Mutating a nanobody against a DUF5615 domain-containing protein

The target, a DUF5615 domain-containing protein from Pseudomonadota: MKLLLDENLSRRMLPSLEMDFPGSSQVALLGLEQVSDRRIWEYTKQRDYVIVTKDEDFHDLQAAWGYPPKVILLAMGNGSNQSIVQALCNSAEQLKRSLEDERIGLVELI

The starting nanobody: QLQLVESGGGLVQPGGSLRLSCEASGFTSDSFSMGWYRQAPGKQRELVAFIIDGVMKIYADSVKGRFTISRDNAKNTVYLQMNSLRPEDTAIYYCAKLRPGEDNPFNEANLYWGKGTPVTVSS

In silico complex, binder last:
Amino acid sequence: MKLLLDENLSRRMLPSLEMDFPGSSQVALLGLEQVSDRRIWEYTKQRDYVIVTKDEDFHDLQAAWGYPPKVILLAMGNGSNQSIVQALCNSAEQLKRSLEDERIGLVELI
Amino acid sequence: QLQLVESGGGLVQPGGSLRLSCEASGFTSDSFSMGWYRQAPGKQRELVAFIIDGVMKIYADSVKGRFTISRDNAKNTVYLQMNSLRPEDTAIYYCAKLRPGEDNPFNEANLYWGKGTPVTVSS
């Protein structure tokens, strides 16, 4: 499972995510920081990314446009980069299981 | 005695709301991973919403945005707030809790089960 970090998440987290989530990236590294949400949606769908975001608007986008892509919503409050990386990595197996289910499009990391 | 006791089910009109409660008793637990499943007539039981303690909340896509799972650790109770109810939400709703040492709620063998509370959404 590979992650796409949205623009509000630091690309500096990517080296620490490589072990559990090989092939992960961030929207700025893919040239997606100034494109529409619909373009990001299609790109992530075609490249098999799971979106990682703090933005609750992704609930509505997924309701409107479906999945894939699936979404990990960070609901941990004001987490540091280190705390976000730790939460993702400690939960990696559970995230993979949950998001393999065809009836699960989004999980809220807490 | 390990028990999960559901309450709050009933009959409600489409667009209405219900709040389910499940109190866990007899568990000696540092971890509180609990949630809700439902089974409609003629269908397989499915996950509705689940809290993995300190890790994540999971919602089935069919209820995302309408249902909210929450917990009260002091009361060993998990809640399901069900808003904007539809006839397809009609089912028996079961409380479930992960067995000690288990971390996969998608394997039903990993769960303790309540007896269920019926919910009917009908005009």

The target site includes a helix bearing Gln94, Leu95 and Arg97, a loop bearing Asp101, Arg103 and Ile104, and a strand leading to Ile110. The binder's CDR2 lies along the strand, while its CDR3 meets the helix and loop. Each chain is numbered sequentially. All structures and outcomes here come from computation, not experiment.

Binder Phe106 rests against target Ser98, Asp101 and Ile104. Would the F106T variant be expected to bind more weakly than the starting design, or more strongly?

Prediction: More weakly, most likely. Threonine only grazes the target loop, and neighbouring binder residues lose contacts with target Arg97. It is probably too small to cover this patch.

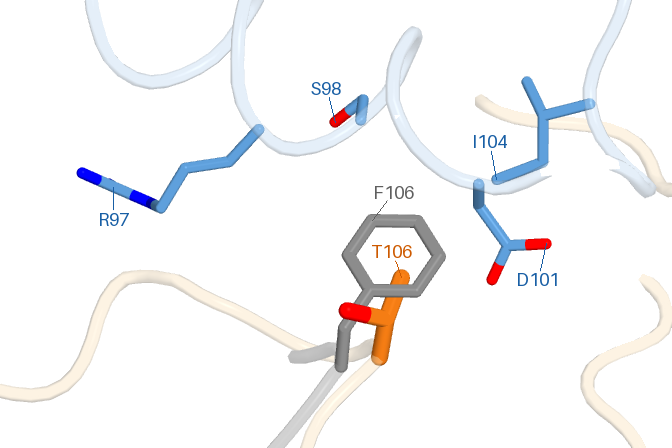
F106T (old side chain gray, new orange) with target Arg97, Ser98, Asp101 and Ile104 (blue). Here and below, any dashes link polar atoms that lie close in one sampled model; the discussion ignores those that don't recur across predictions.

Binder Gly54 only brushes target Ile110. Does the G54S variant outperform the starting design in predicted binding?

Prediction: No, it underperforms. Serine adds no contact, and binder Asp103 loses its backbone hydrogen bond to target Arg97. The CDR2 turn may need glycine's flexibility.

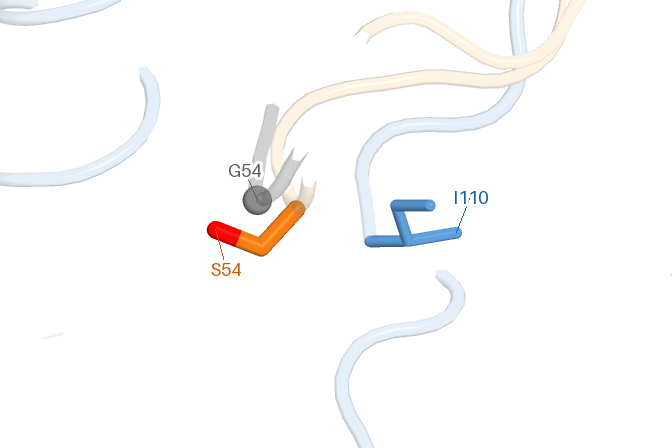
G54S beside target Ile110.

Binder Val55 shares a backbone hydrogen bond with target Ile110. Were the binder to carry V55G, how would it fare relative to the starting design?

Prediction: Likely far worse. No reliable bound structure emerges. A second consecutive glycine may leave CDR2 too loose to pair with the target.

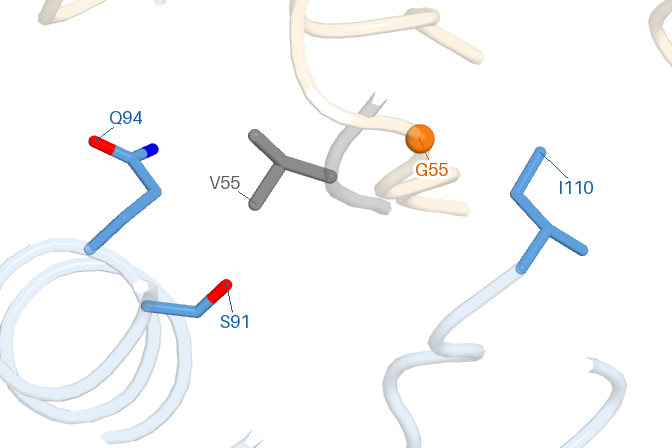
V55G with target Ser91, Gln94 and Ile110.

Binder Lys57 pairs backbones with target Glu108 and leans on target Ile110, which binder Gly54 skims. Is the G54F and K57I variant worse at modelled binding than the starting design?

Prediction: Yes, worse. Both positions keep their contacts, and binder Lys64 gains packing against target Gln62. This does not explain the decline, and the variant isolates neither mutation.

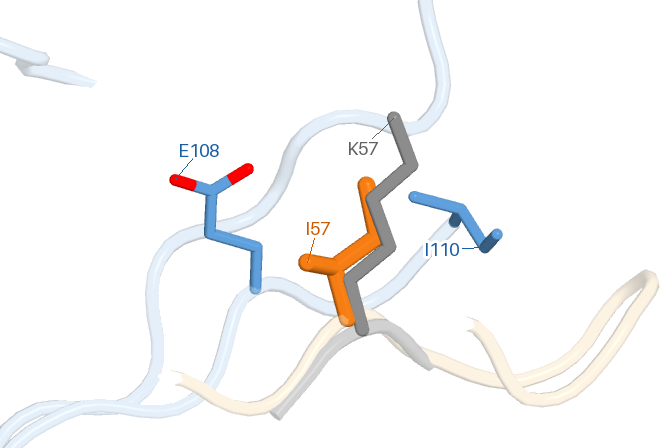
K57I with target Glu108 and Ile110.

Binder Gly54 sits at the edge of the site, by target Ile110. Would G54L make predicted binding weaker than the starting design's, or stronger?

Prediction: Weaker, most likely. Leucine hardly reaches the target, and contacts shift elsewhere, with binder Asp61 losing its backbone bond to target Arg103. Polar and nonpolar replacements both fall short, suggesting a backbone preference for glycine.

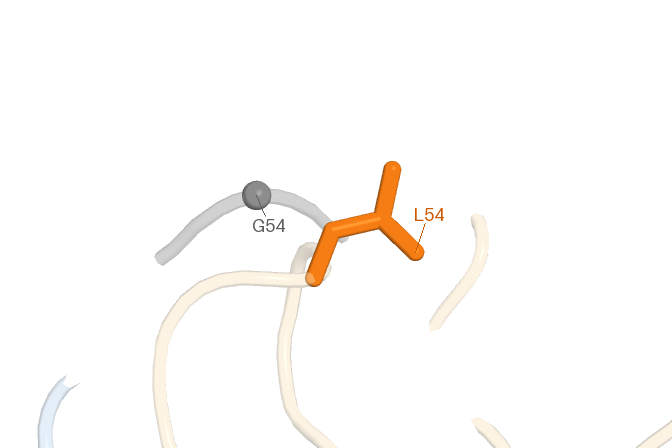
G54L, with no target residue near enough to draw.

Binder Gly54 grazes target Ile110, and binder Val55 bonds to its backbone. Does the G54M and V55Y variant outperform the starting design?

Prediction: No, it underperforms badly. The complex cannot be modelled with confidence. Losing glycine, adding a bulky ring, or both may distort the turn.

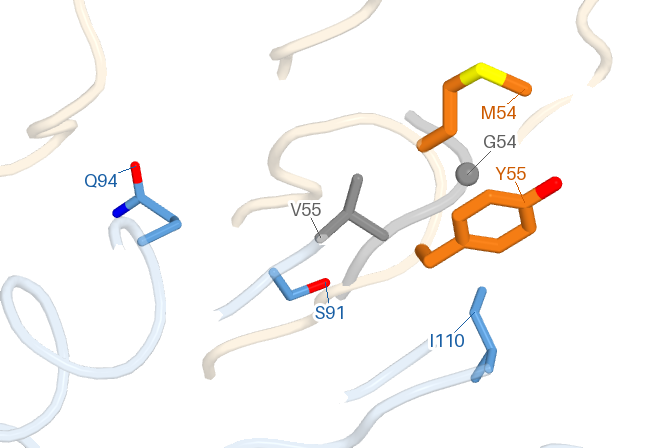
G54M and V55Y with target Ser91, Gln94 and Ile110.

Binder Met56 nestles among target Gln94, Leu95 and Leu109. Were the binder to carry M56H, how would it compare with the starting design?

Prediction: Likely far worse. Histidine keeps those neighbours, reaches target Val107 and hydrogen-bonds to target Ser98, which binder Phe106 no longer covers. Burying a polar ring in this largely hydrophobic pocket probably costs more than the bond repays.

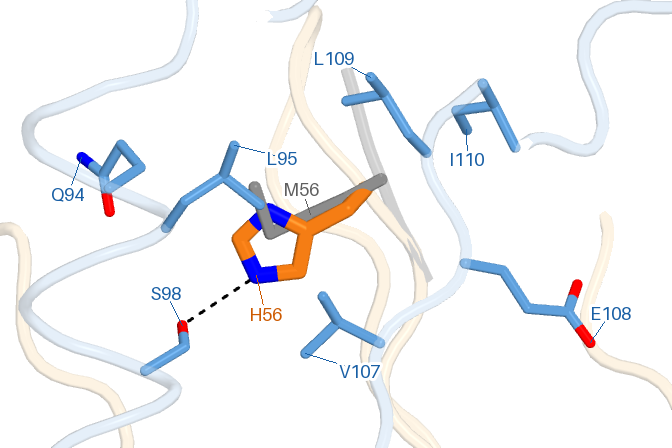
M56H among target Gln94, Leu95, Ser98, Val107 and Leu109.

Binder Val55 holds target Ile110 through the main chain. Is the V55T variant worse at predicted binding than the starting design?

Prediction: No, it's better, and V55T is carried forward. Threonine keeps the backbone bond. Elsewhere, binder Asp61 trades its bond to target Arg103 for one to target Tyr67, while CDR3 gains packing on target Arg103 and loses some contact with target Arg97. Threonine plausibly preserves valine's strand-favoring branched shape while better suiting polar surroundings.

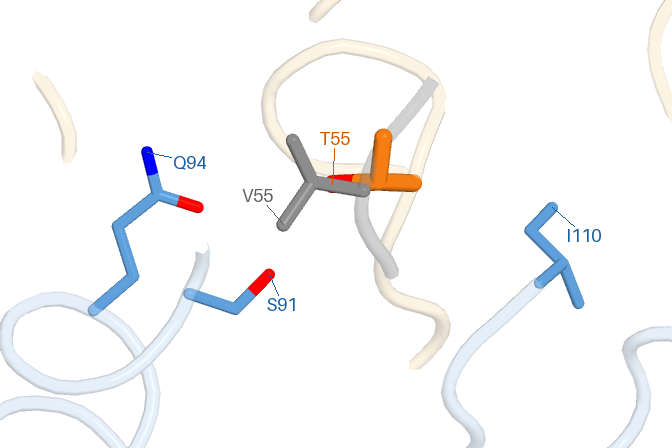
V55T with target Ser91, Gln94 and Ile110.

Binder Tyr59 skims target Glu108, and binder Asp103 forms a salt bridge with target Arg97. Would Y59R with D103S be expected to bind more weakly than the best design so far, or more strongly?

Prediction: More weakly, most likely. The new arginine only brushes target His59 and Ile104, while serine replaces the salt bridge with hydrogen bonds to target Gln94 and Arg97. Either mutation could be responsible.

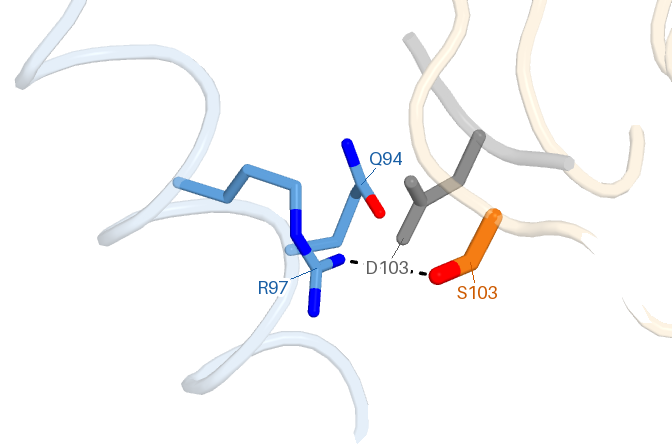
D103S with target Gln94 and Arg97.

Binder Lys57 now lies against target Glu108 and Ile110, pairing backbones with the glutamate. Does the K57I variant outperform the best design so far?

Prediction: No, they perform alike, so lysine stays. Isoleucine retains the backbone bond and the contact with target Ile110, so charge seems dispensable here. This hints that G54F caused the earlier pair's decline, though that variant lacked V55T.

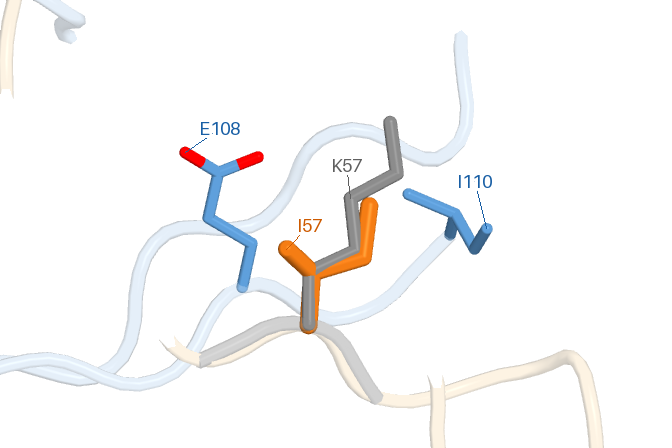
K57I beside target Glu108 and Ile110.

Binder Phe106 now covers target Asp101, Arg103 and Ile104. Were the binder to carry F106Y, how would it fare relative to the best design so far?

Prediction: Likely worse. Tyrosine touches the same residues, so the contacts offer no explanation. Its hydroxyl may shed water without finding a partner.

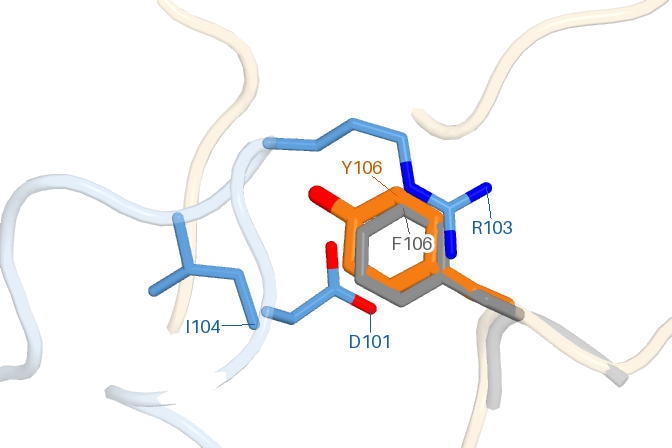
F106Y with target Asp101, Arg103 and Ile104.

Binder Asp103 pairs its charge with target Arg97, while binder Asn104 has no lasting contact. Is the D103N and N104R variant worse at computed binding than the best design so far?

Prediction: No, it's better, and both mutations are kept. The new asparagine gives up the salt bridge but makes a backbone hydrogen bond to target Gln94. Both new residues lie against target Arg97, despite the like charges of the two arginines. Packing and hydrogen bonding may outweigh charge here, but neither mutation can be credited alone.

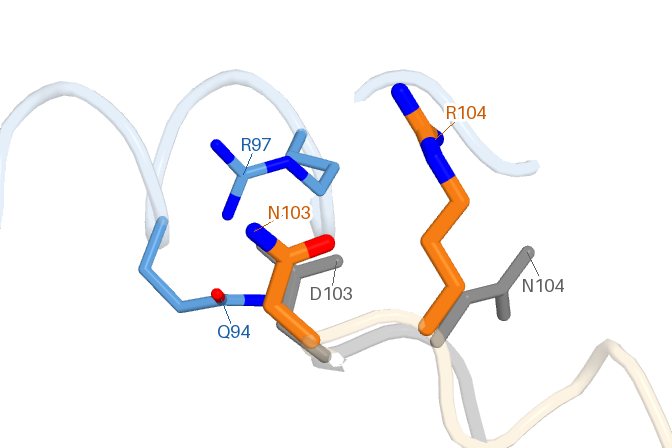
D103N and N104R with target Gln94 and Arg97.

Binder Ile52 touches target Gln94, and binder Asn103 engages target Gln94 and Arg97. Would I52L with N103D make predicted binding weaker than in the best design so far, or stronger?

Prediction: Weaker, most likely. Leucine still touches target Gln94, while aspartate regains the salt bridge and loses the backbone bond. That trade, or leucine's different shape, could account for the drop.

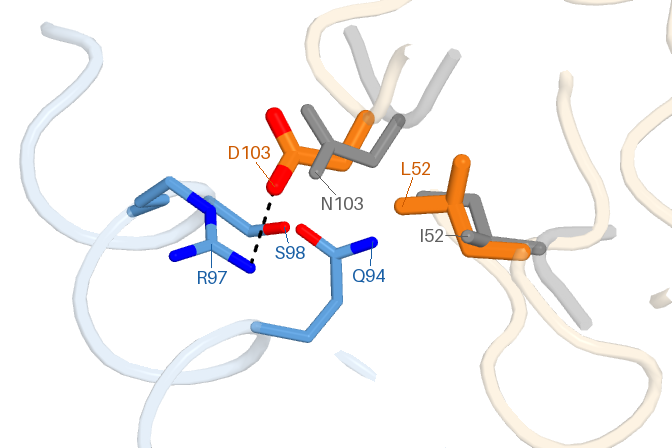
I52L and N103D with target Gln94, Arg97 and Ser98.

Binder Ala109 makes no persistent contact with the target. Does the A109E variant outperform the best design so far?

Prediction: No, they perform alike, and alanine stays. Glutamate finds no partner either, presumably because this position lies outside the interface.

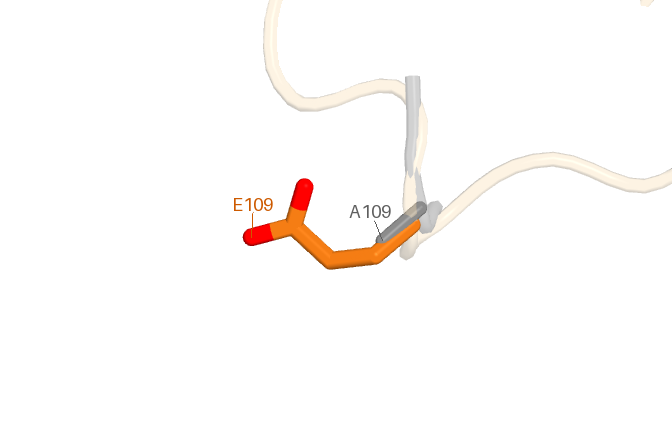
A109E, with no target residue near enough to draw.

Binder Phe106 still rests on target Asp101, Arg103 and Ile104. Were the binder to carry F106L, how would it compare with the best design so far?

Prediction: Likely better, and F106L is carried forward. Leucine keeps that packing and adds a backbone hydrogen bond to target Arg103. Binder Asn103 gains a backbone bond to target Arg97, whose charge is no longer close to that of binder Arg104. A smaller hydrophobic side chain may let CDR3 settle more snugly.

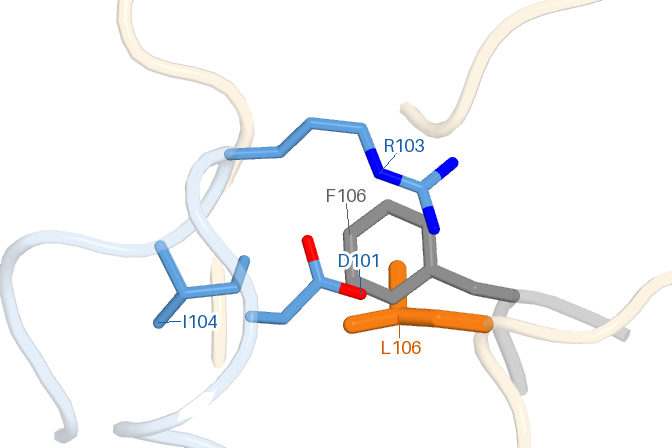
F106L with target Asp101, Arg103 and Ile104.

Binder Met56 now sits against target Gln94, Leu95 and Val107. Is the M56V variant worse at predicted binding than the best design so far?

Prediction: No, they're comparable, and methionine stays. Valine touches the same residues. Binder Thr55 gains a hydrogen bond to target Ser91 as binder Asn103 loses its bond to target Arg97. Nonpolar character seems to matter more than length in this pocket.

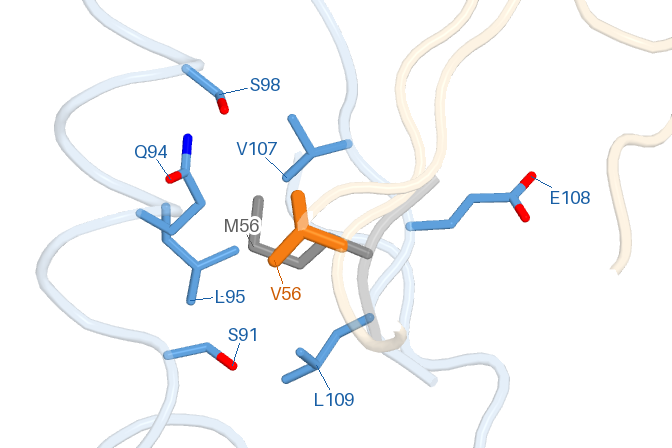
M56V among target Ser91, Gln94, Leu95 and Val107.

Binder Leu106 covers target Asp101, Arg103 and Ile104, with a backbone bond to the arginine. Would the L106Y variant be expected to bind more weakly than the best design so far, or more strongly?

Prediction: Far more weakly, most likely. Tyrosine loses that bond and the contact with target Asp101, and binder Asn103 loses its bond to target Arg97. The larger, more polar ring probably displaces CDR3.

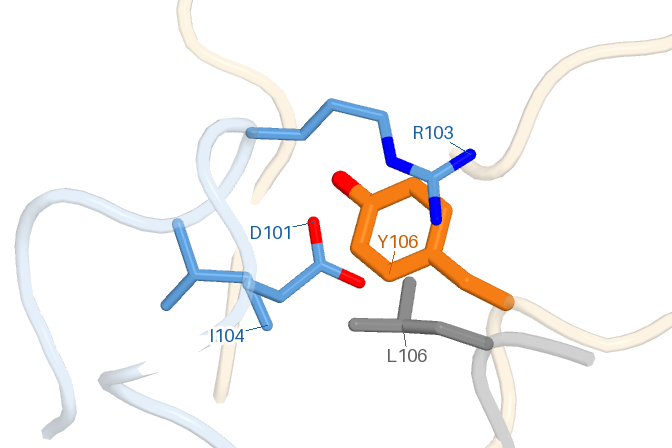
L106Y with target Asp101, Arg103 and Ile104.

The best design overall carries V55T, D103N, N104R and F106L. Its interface is modelled with confidence, and it is predicted to bind far better than the starting design.

Its sequence: QLQLVESGGGLVQPGGSLRLSCEASGFTSDSFSMGWYRQAPGKQRELVAFIIDGTMKIYADSVKGRFTISRDNAKNTVYLQMNSLRPEDTAIYYCAKLRPGENRPLNEANLYWGKGTPVTVSS

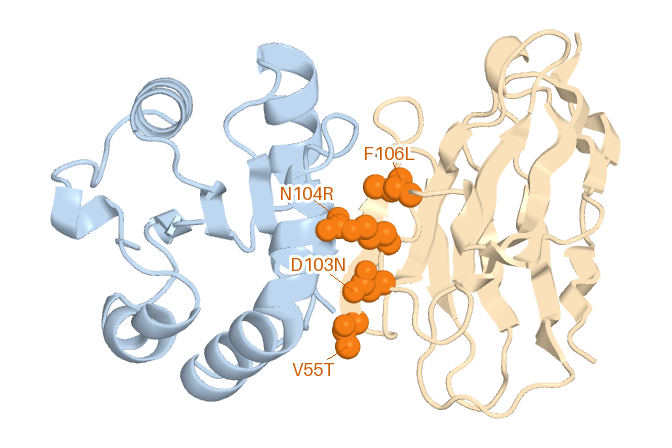
The final complex, with the target pale blue, the binder pale orange and the mutated side chains as orange spheres.

Against this target, the predictions favor a CDR2 whose positions 55 and 57 pair backbones with target Ile110 and Glu108. In the binder, they prefer glycine at 54, threonine at 55 and a nonpolar methionine or valine at 56, while 57 accepts lysine or isoleucine. Binder Ile52 and Ile58 add packing, and framework Asp61 and Lys64 hydrogen-bond to target Tyr67 and Gln62, though none of these is tested alone.

In CDR3, they favor asparagine at 103 together with arginine at 104 against target Arg97, and leucine at 106 against the target loop. They disfavor replacing binder Gly54, or placing glycine at 55, histidine at 56, or threonine or tyrosine at 106.